# Reading an antibody interface on a Leptospira LytTR regulator

The starting design is an antibody Fv whose two chains both rest on a LytTR family transcriptional regulator from Leptospira, possibly a single domain of it.

Target: MKLNEMESNEAMFRGVDRNRFVTFSNIVYISSNGRYSVLHTLDQNLEVVGTLKQTLQKLKSEKFARVYKQYIINMEFLGHVEYLTDGVHFAYMTDEEKSQVPMSGVYLTYTTARED

Starting design: VH: EVQLQESGPSLVKPSQTLSLTCSVTGDSVTSLNWSWIRKFPGNKLEYMGYIDRVGDTYYHPSLKSRISITRDTSKNQYYLQLNSVTTEDTATYYCASVNLFVWGAGTTVTVSS VL: DIVLTQSPATLSVTPGDSVSLSCRASQSVLFLLHWYQQKSHESPRLLIKYISTLASGIPSRFSGSGSGTDFTLSINSVETEDFGMYFCQQNLSLPFTFGGGTKLEIK

Predicted complex (target, then binder):
Amino acid sequence: MKLNEMESNEAMFRGVDRNRFVTFSNIVYISSNGRYSVLHTLDQNLEVVGTLKQTLQKLKSEKFARVYKQYIINMEFLGHVEYLTDGVHFAYMTDEEKSQVPMSGVYLTYTTARED
Amino acid sequence: EVQLQESGPSLVKPSQTLSLTCSVTGDSVTSLNWSWIRKFPGNKLEYMGYIDRVGDTYYHPSLKSRISITRDTSKNQYYLQLNSVTTEDTATYYCASVNLFVWGAGTTVTVSS
Amino acid sequence: DIVLTQSPATLSVTPGDSVSLSCRASQSVLFLLHWYQQKSHESPRLLIKYISTLASGIPSRFSGSGSGTDFTLSINSVETEDFGMYFCQQNLSLPFTFGGGTKLEIK
């Protein structure tokens, strides 16, 4: 009767030097760094093998959204968004550094339709 | 599962300070961002503000001079203070996560002389 | 402030009807648009998050659609438990705002 109501809270990622278990609630946002994705966590930044698309698929969580070509955010860390000019928005994340992640209306519309 | 429960007085006199408590269970008050919302007679909802994970606050501009949202990590609670209330502050007050996905039961506060 | 305008203000239907509720924003809210149900003497209940994602425990007869400034909540085959108030809400920019609501009532 009950289906998969619970999402995984962690996954193993292939890092540069070793595999890492990463708890999803520690991830604030994810960026692209050439051939790697960078997990920006509460503790440290972790470089992992894979594209942002592959990384998002591994998360298997509605808590993460791709908001720009080079960025995925954890929606639980999103505070609010400020509009600048020319359709550029910055997501203000609620980590200690108050990370600012660019968002694009054009990209968001595309990503929201596909990523679930 | 995160659960939220408001507590505080149901009656406050004009010019006094309205003080409410939200008790958080099922997660730490420092793990998420927390909001206060109120519903006026006539079904109008107003987002009052939020306190983020590190304790910084963001308020509705019309309330900024009167509002304070604080927290106590040892009690796992966060609080609303609204100074200099008038009858126009009569509403049902809710605590909620900042994304408004989890809500408390609400508490009705009447401001009356 | 981003104004959310909901229409109609009241929608009278018979159980079994299918309905659509409109929410229009004064400027783009991107994907940060959510729908809530509120019945008398209850707190608001999240129905739809991020335009179209059904919240946990919400029946599949509810669905959301739209983009940018124009959004729709649809209820396929209204049940007696669905009568009440429906609000849209944006959390793109401060102050976060709610629509004025649509009352769904029995005809």

Numbering runs sequentially along each chain. Every structure and outcome here reflects a prediction model's picture of the interface; none comes from an experiment.

The heavy chain lies against target Phe77, Gly79, Thr94 and Lys98. The light chain covers a hydrophobic patch around target Met75 and Met103 and meets the strand bearing His80 and Val81. Each variant is built from and compared with the reference, the best design so far.

## Aromatic and hydrophobic contacts

What happens with heavy-chain Y50L and light-chain L32E? The tyrosine packs on target Gly79 and hydrogen-bonds to His80; the leucine touches target Leu78.

Result: The variant is expected to be a far weaker binder, with no reliable placement. Losing the aromatic ring or putting charge beside Leu78 could be responsible.

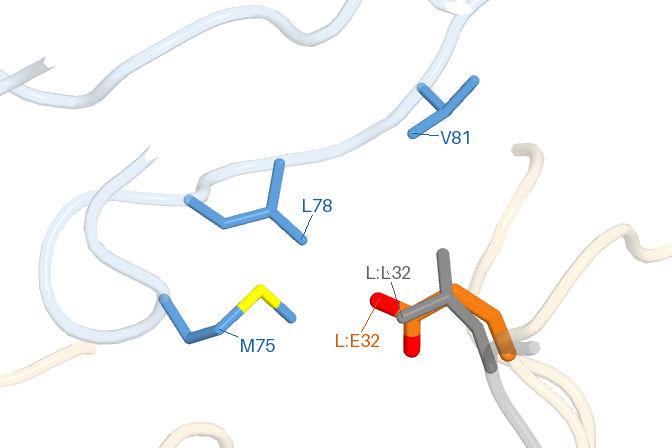
Light-chain L32E near target Met75, Leu78 and Val81, with the old side chain gray, the new one orange and target residues blue. Only one of the repeated predictions is pictured each time, with dashes for its possible hydrogen bonds; some don't hold up in repeat predictions, and the text doesn't count them.

How about heavy-chain D56Y with light-chain F31W/Y50P? Asp56 forms a salt bridge with target Lys98, Phe31 nestles against target Val67, Met75, Met103 and Leu108, and Tyr50 also meets Met75.

Result: A much weaker binder is expected, and its position is uncertain. Lost charge, added bulk and a proline-constrained loop are all plausible causes.

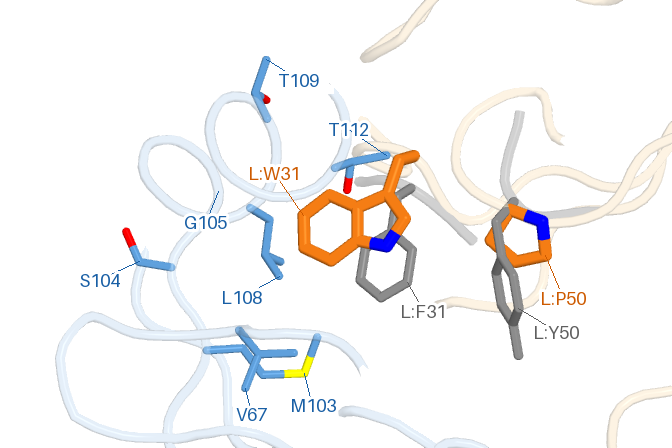
Light-chain F31W/Y50P, overlaid on the reference pose, near target Val67, Met103 and Leu108.

What if those two rings on target Met75 change through light-chain F31H/Y50E?

Result: This too is expected to bind far more weakly, without a dependable pose. Polar side chains probably suit the greasy patch poorly.

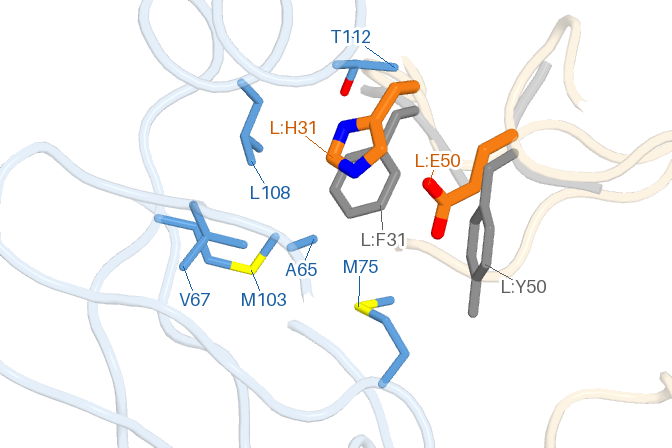
Light-chain F31H/Y50E, overlaid on the reference pose, near target Val67, Met75 and Met103.

What does light-chain F31Y do alone, adding a hydroxyl to the ring in that patch?

Result: Expected binding falls steeply, and no clear pose emerges. The site may lack room or a partner for a polar atom, which would also fit the tryptophan and histidine variants.

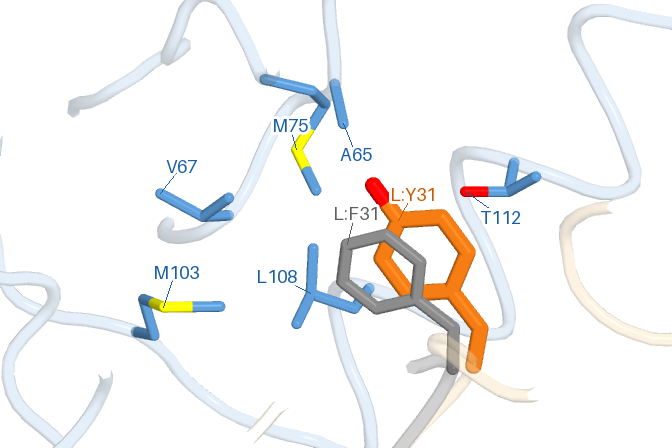
Light-chain F31Y near target Val67, Met75, Met103 and Leu108.

And light-chain L92M? Leu92 packs on target Val81, and their backbones share a hydrogen bond.

Result: The variant is expected to be a much weaker binder and cannot be placed with confidence. Methionine has the same backbone, so leucine's particular shape probably matters.

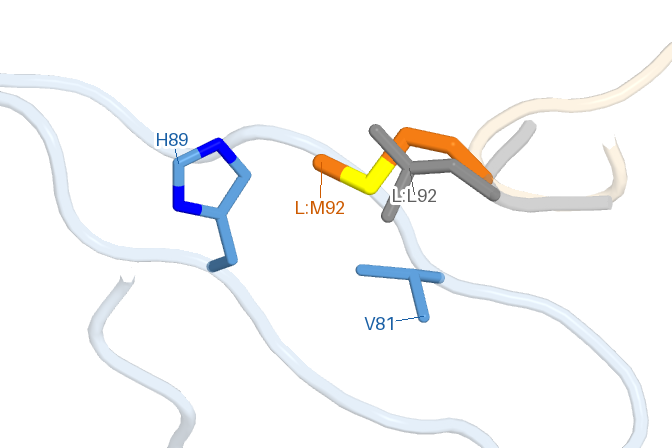
Light-chain L92M near target Val81 and His89.

## The heavy-chain loops and their neighbors

What follows from heavy-chain R53F, where arginine lies against target Phe77 and Thr94?

Result: Expect a far weaker binder, again with an unresolved pose. A rigid ring may be unable to copy arginine's flexible reach and polar tip.

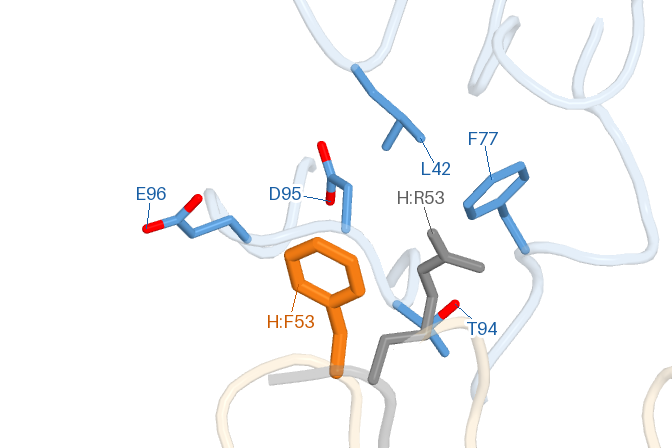
Heavy-chain R53F near target Phe77, Thr94 and Glu96.

What about heavy-chain N99R, replacing a CDR-H3 asparagine that has no steady target contact?

Result: This variant is expected to be a stronger binder and becomes the reference. Arg99 only grazes target Met75 and Glu76, while heavy-chain Tyr50 loses its hydrogen bond to target His80. Positive charge near Glu76 may help, but the contacts explain little.

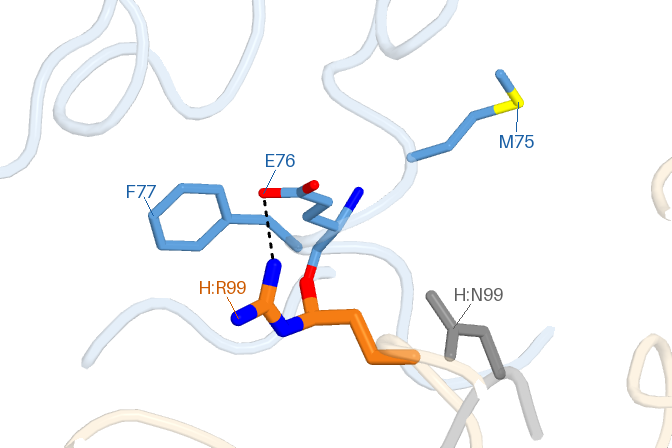
Heavy-chain N99R near target Met75, Glu76 and Phe77.

How does heavy-chain V54N fare with light-chain L30K/S56W? Val54 touches target Glu96, Leu30 now rests on target Met103, and Ser56 has no regular partner.

Result: A much weaker binder is expected, with no trustworthy pose. Lysine at the hydrophobic patch is a suspect, though it is not tested alone.

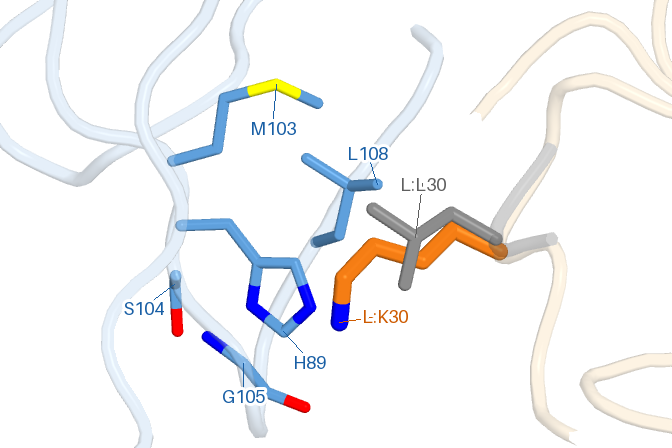
Light-chain L30K near target His89, Met103 and Leu108.

What of heavy-chain D52Q with light-chain L32E/A55I? Asp52 pairs with target Lys98, Leu32 touches target Leu78, and Ala55 makes no lasting contact.

Result: The variant is expected to be far weaker, its placement unclear. Glutamine cannot form the salt bridge, and glutamate again probably suits its hydrophobic surroundings poorly.

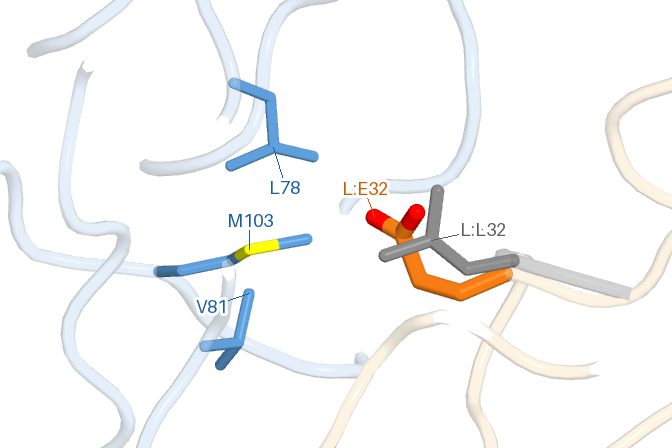
Light-chain L32E, overlaid on the reference pose, near target Leu78, Val81 and Met103.

Where does heavy-chain N33Q/R99G/L100P lead? Asn33 packs on target Thr94, Arg99 grazes target Met75 and Glu76, and Leu100 leans on Glu76.

Result: It is expected to be a much weaker binder. The pose shifts: Gln33 keeps target Thr94, but heavy-chain Arg53 loses it, and Gly99 and Pro100 make no steady contact. Stripping CDR-H3 of its reach is a likely cause.

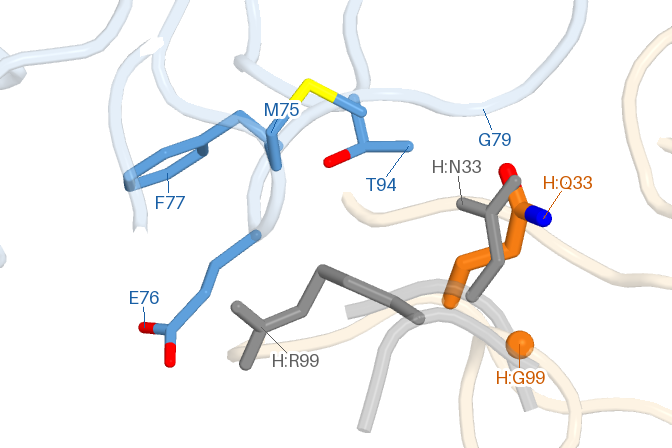
Heavy-chain N33Q/R99G near target Glu76, Gly79 and Thr94.

What if heavy-chain N33Q/V54S accompanies light-chain L94R? The old residues touch target Thr94, Glu96 and His80, respectively.

Result: A stronger binder is expected, and all three replacements enter the reference. Gln33 hydrogen-bonds to the backbone of target Gly79, and Ser54 to target Lys98. Arg94 packs on and hydrogen-bonds to target His80 and forms a salt bridge with Glu82. Light-chain Leu32 moves from target Leu78 to Met75. Better polar pairing probably helps, though no single replacement can claim the credit.

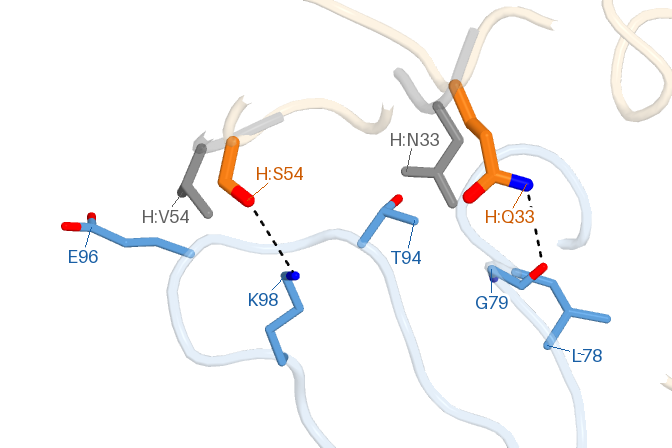
Heavy-chain N33Q/V54S near target Gly79, Thr94 and Lys98.

## The rim and the central strand

What comes of heavy-chain S31T/L32F with light-chain T53V? Ser31 has no steady contact, Leu32 brushes target Glu76, and Thr53 brushes target Glu62 and Tyr110.

Result: The variant is expected to be a far weaker binder. Thr31 and Phe32 make no steady contact, and Val53 brushes the same partners. Yet heavy-chain Gln33 and Ser54 lose their hydrogen bonds, and Arg99 its packing on target Leu78, so the harm seems indirect.

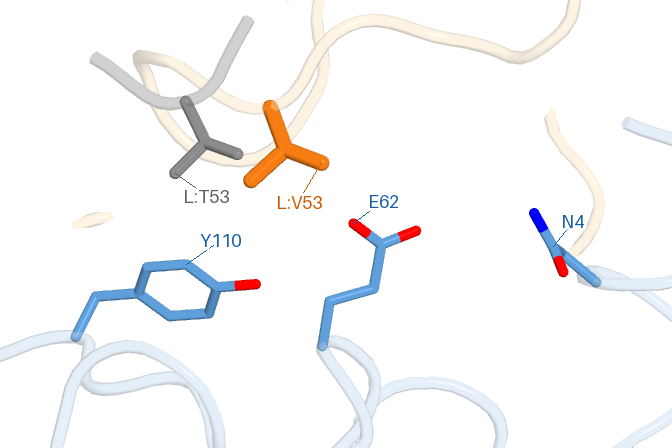
Light-chain T53V near target Glu62 and Tyr110.

What does reverting heavy-chain R99N and light-chain R94L do? Arg99 by now packs on target Leu78 and hydrogen-bonds to the backbones of Leu78 and Gly79, while Arg94 holds target His80 and Glu82.

Result: A weaker binder is expected, in a different pose. Asn99 skims target Tyr83, and Leu94 rests on target Gly87. Together the arginines appear to hold the antibody in register.

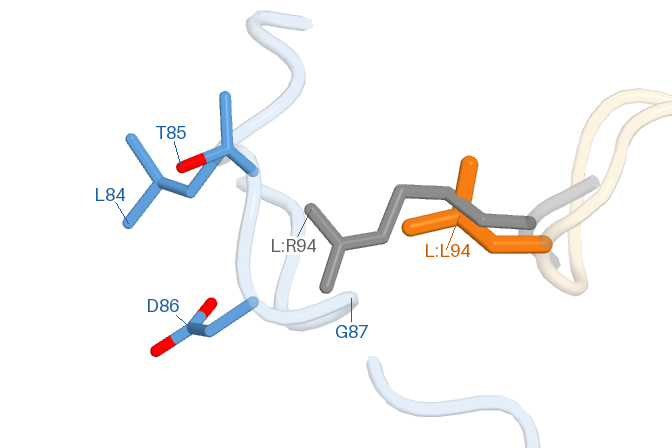
Light-chain R94L, with the old binder overlaid on the new pose, near target Leu84, Asp86 and Gly87.

How about light-chain F31D/T53E/L92I? Phe31 packs on target Ala65, Met75, Met103 and Leu108, Thr53 brushes target Glu62 and Tyr110, and Leu92 holds target Val81.

Result: Expected binding is much weaker, and no convincing pose remains. Aspartate in the hydrophobic patch and glutamate near Glu62 are both plausible liabilities.

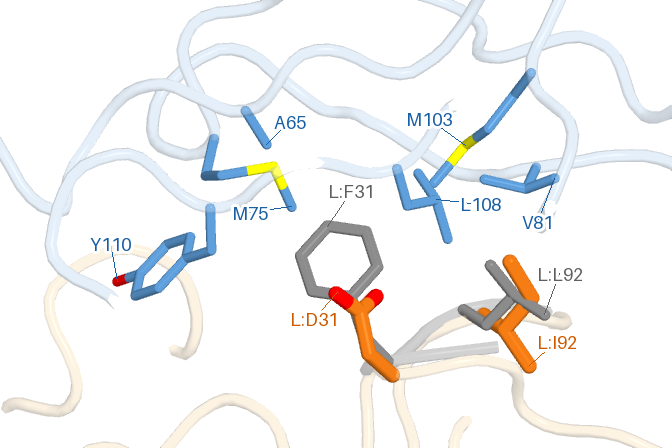
Light-chain F31D/L92I, overlaid on the reference pose, near target Met75, Val81 and Met103.

And heavy-chain R53S with light-chain L92I? Arg53 packs on target Phe77 and Thr94 and hydrogen-bonds to the Thr94 backbone; Leu92 again holds target Val81.

Result: This is expected to be a far weaker binder. Ser53 keeps the hydrogen bond but not the packing, and Ile92 keeps leucine's contacts. The pose shifts, with light-chain Leu30 and Phe31 leaving target Met103, and Leu32 leaving Met75. Either the shorter side chain or the altered branching could unseat it.

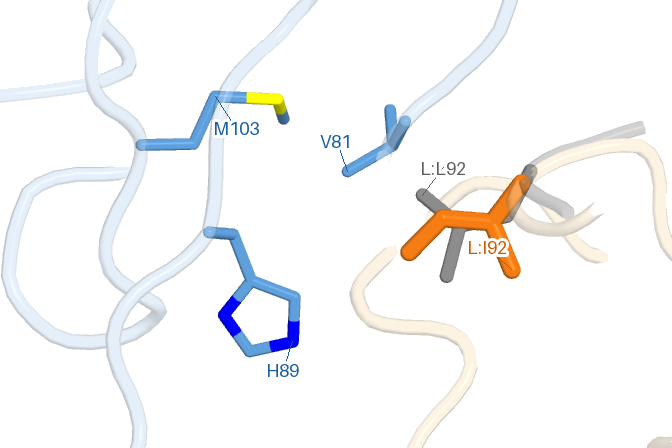
Light-chain L92I near target Val81, His89 and Met103.

What happens with heavy-chain L32G/L100R? Leu32 brushes target Glu76, and Leu100 packs against it.

Result: The variant is expected to be a stronger binder and becomes the reference. Arg100 keeps the packing and adds a salt bridge to Glu76, a likely benefit; Gly32 has no steady contact but may make room. Light-chain Phe31 trades target Leu108 for Tyr107, light-chain Tyr50 leaves target Tyr110, and heavy-chain Arg53 loses its hydrogen bond to target Thr94.

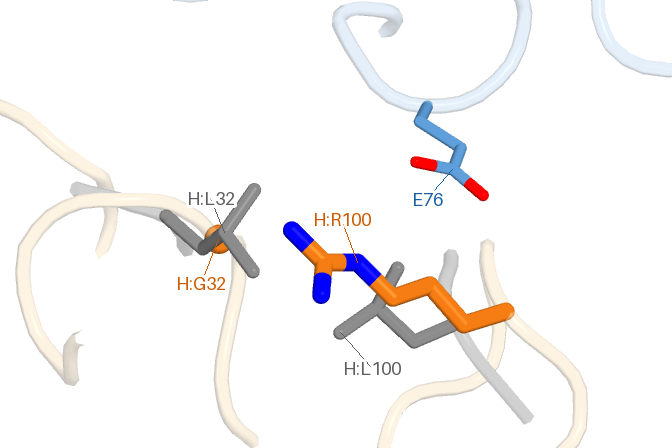
Heavy-chain L32G/L100R near target Glu76.

## The whole interface

The best design overall carries heavy-chain L32G/N33Q/V54S/N99R/L100R and light-chain L94R. It is expected to be a far stronger binder than the start, and its interface is modelled with confidence.

Final design: VH: EVQLQESGPSLVKPSQTLSLTCSVTGDSVTSGQWSWIRKFPGNKLEYMGYIDRSGDTYYHPSLKSRISITRDTSKNQYYLQLNSVTTEDTATYYCASVRRFVWGAGTTVTVSS VL: DIVLTQSPATLSVTPGDSVSLSCRASQSVLFLLHWYQQKSHESPRLLIKYISTLASGIPSRFSGSGSGTDFTLSINSVETEDFGMYFCQQNLSRPFTFGGGTKLEIK

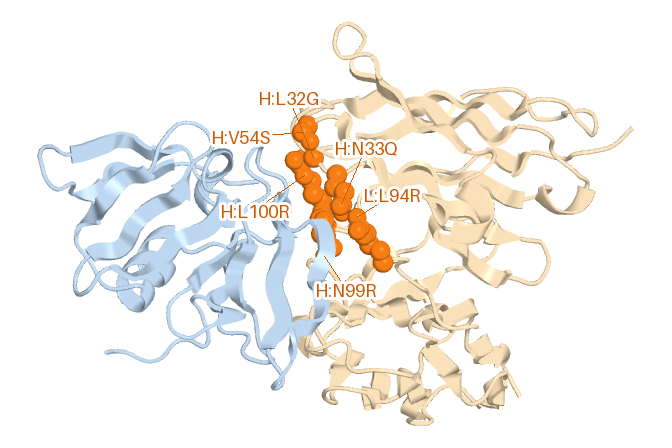
The final complex, with the target pale blue, the binder pale orange and side chains that differ from the start as orange spheres.

What does this target want? On the light chain, the predictions favor phenylalanine at 31, flanked by Leu30 and Tyr50, over the target's Met75 and Met103 patch, and leucine at 92 against target Val81. Arg94 and Phe96 meet target His80, and Lys49 pairs with target Glu62.

On the heavy chain, they favor long or polar side chains with matching partners: Arg53 across target Phe77 and Thr94, Gln33 and Arg99 at the target's Leu78–Gly79 backbone, Arg100 at target Glu76, and Asp52, Ser54 and Asp56 around target Lys98.

They argue against polar or charged groups in the hydrophobic patch, against reshaping light-chain Leu92 or heavy-chain Arg53, and, less directly, against removing the acids beside target Lys98 or trimming the CDR-H3 side chains.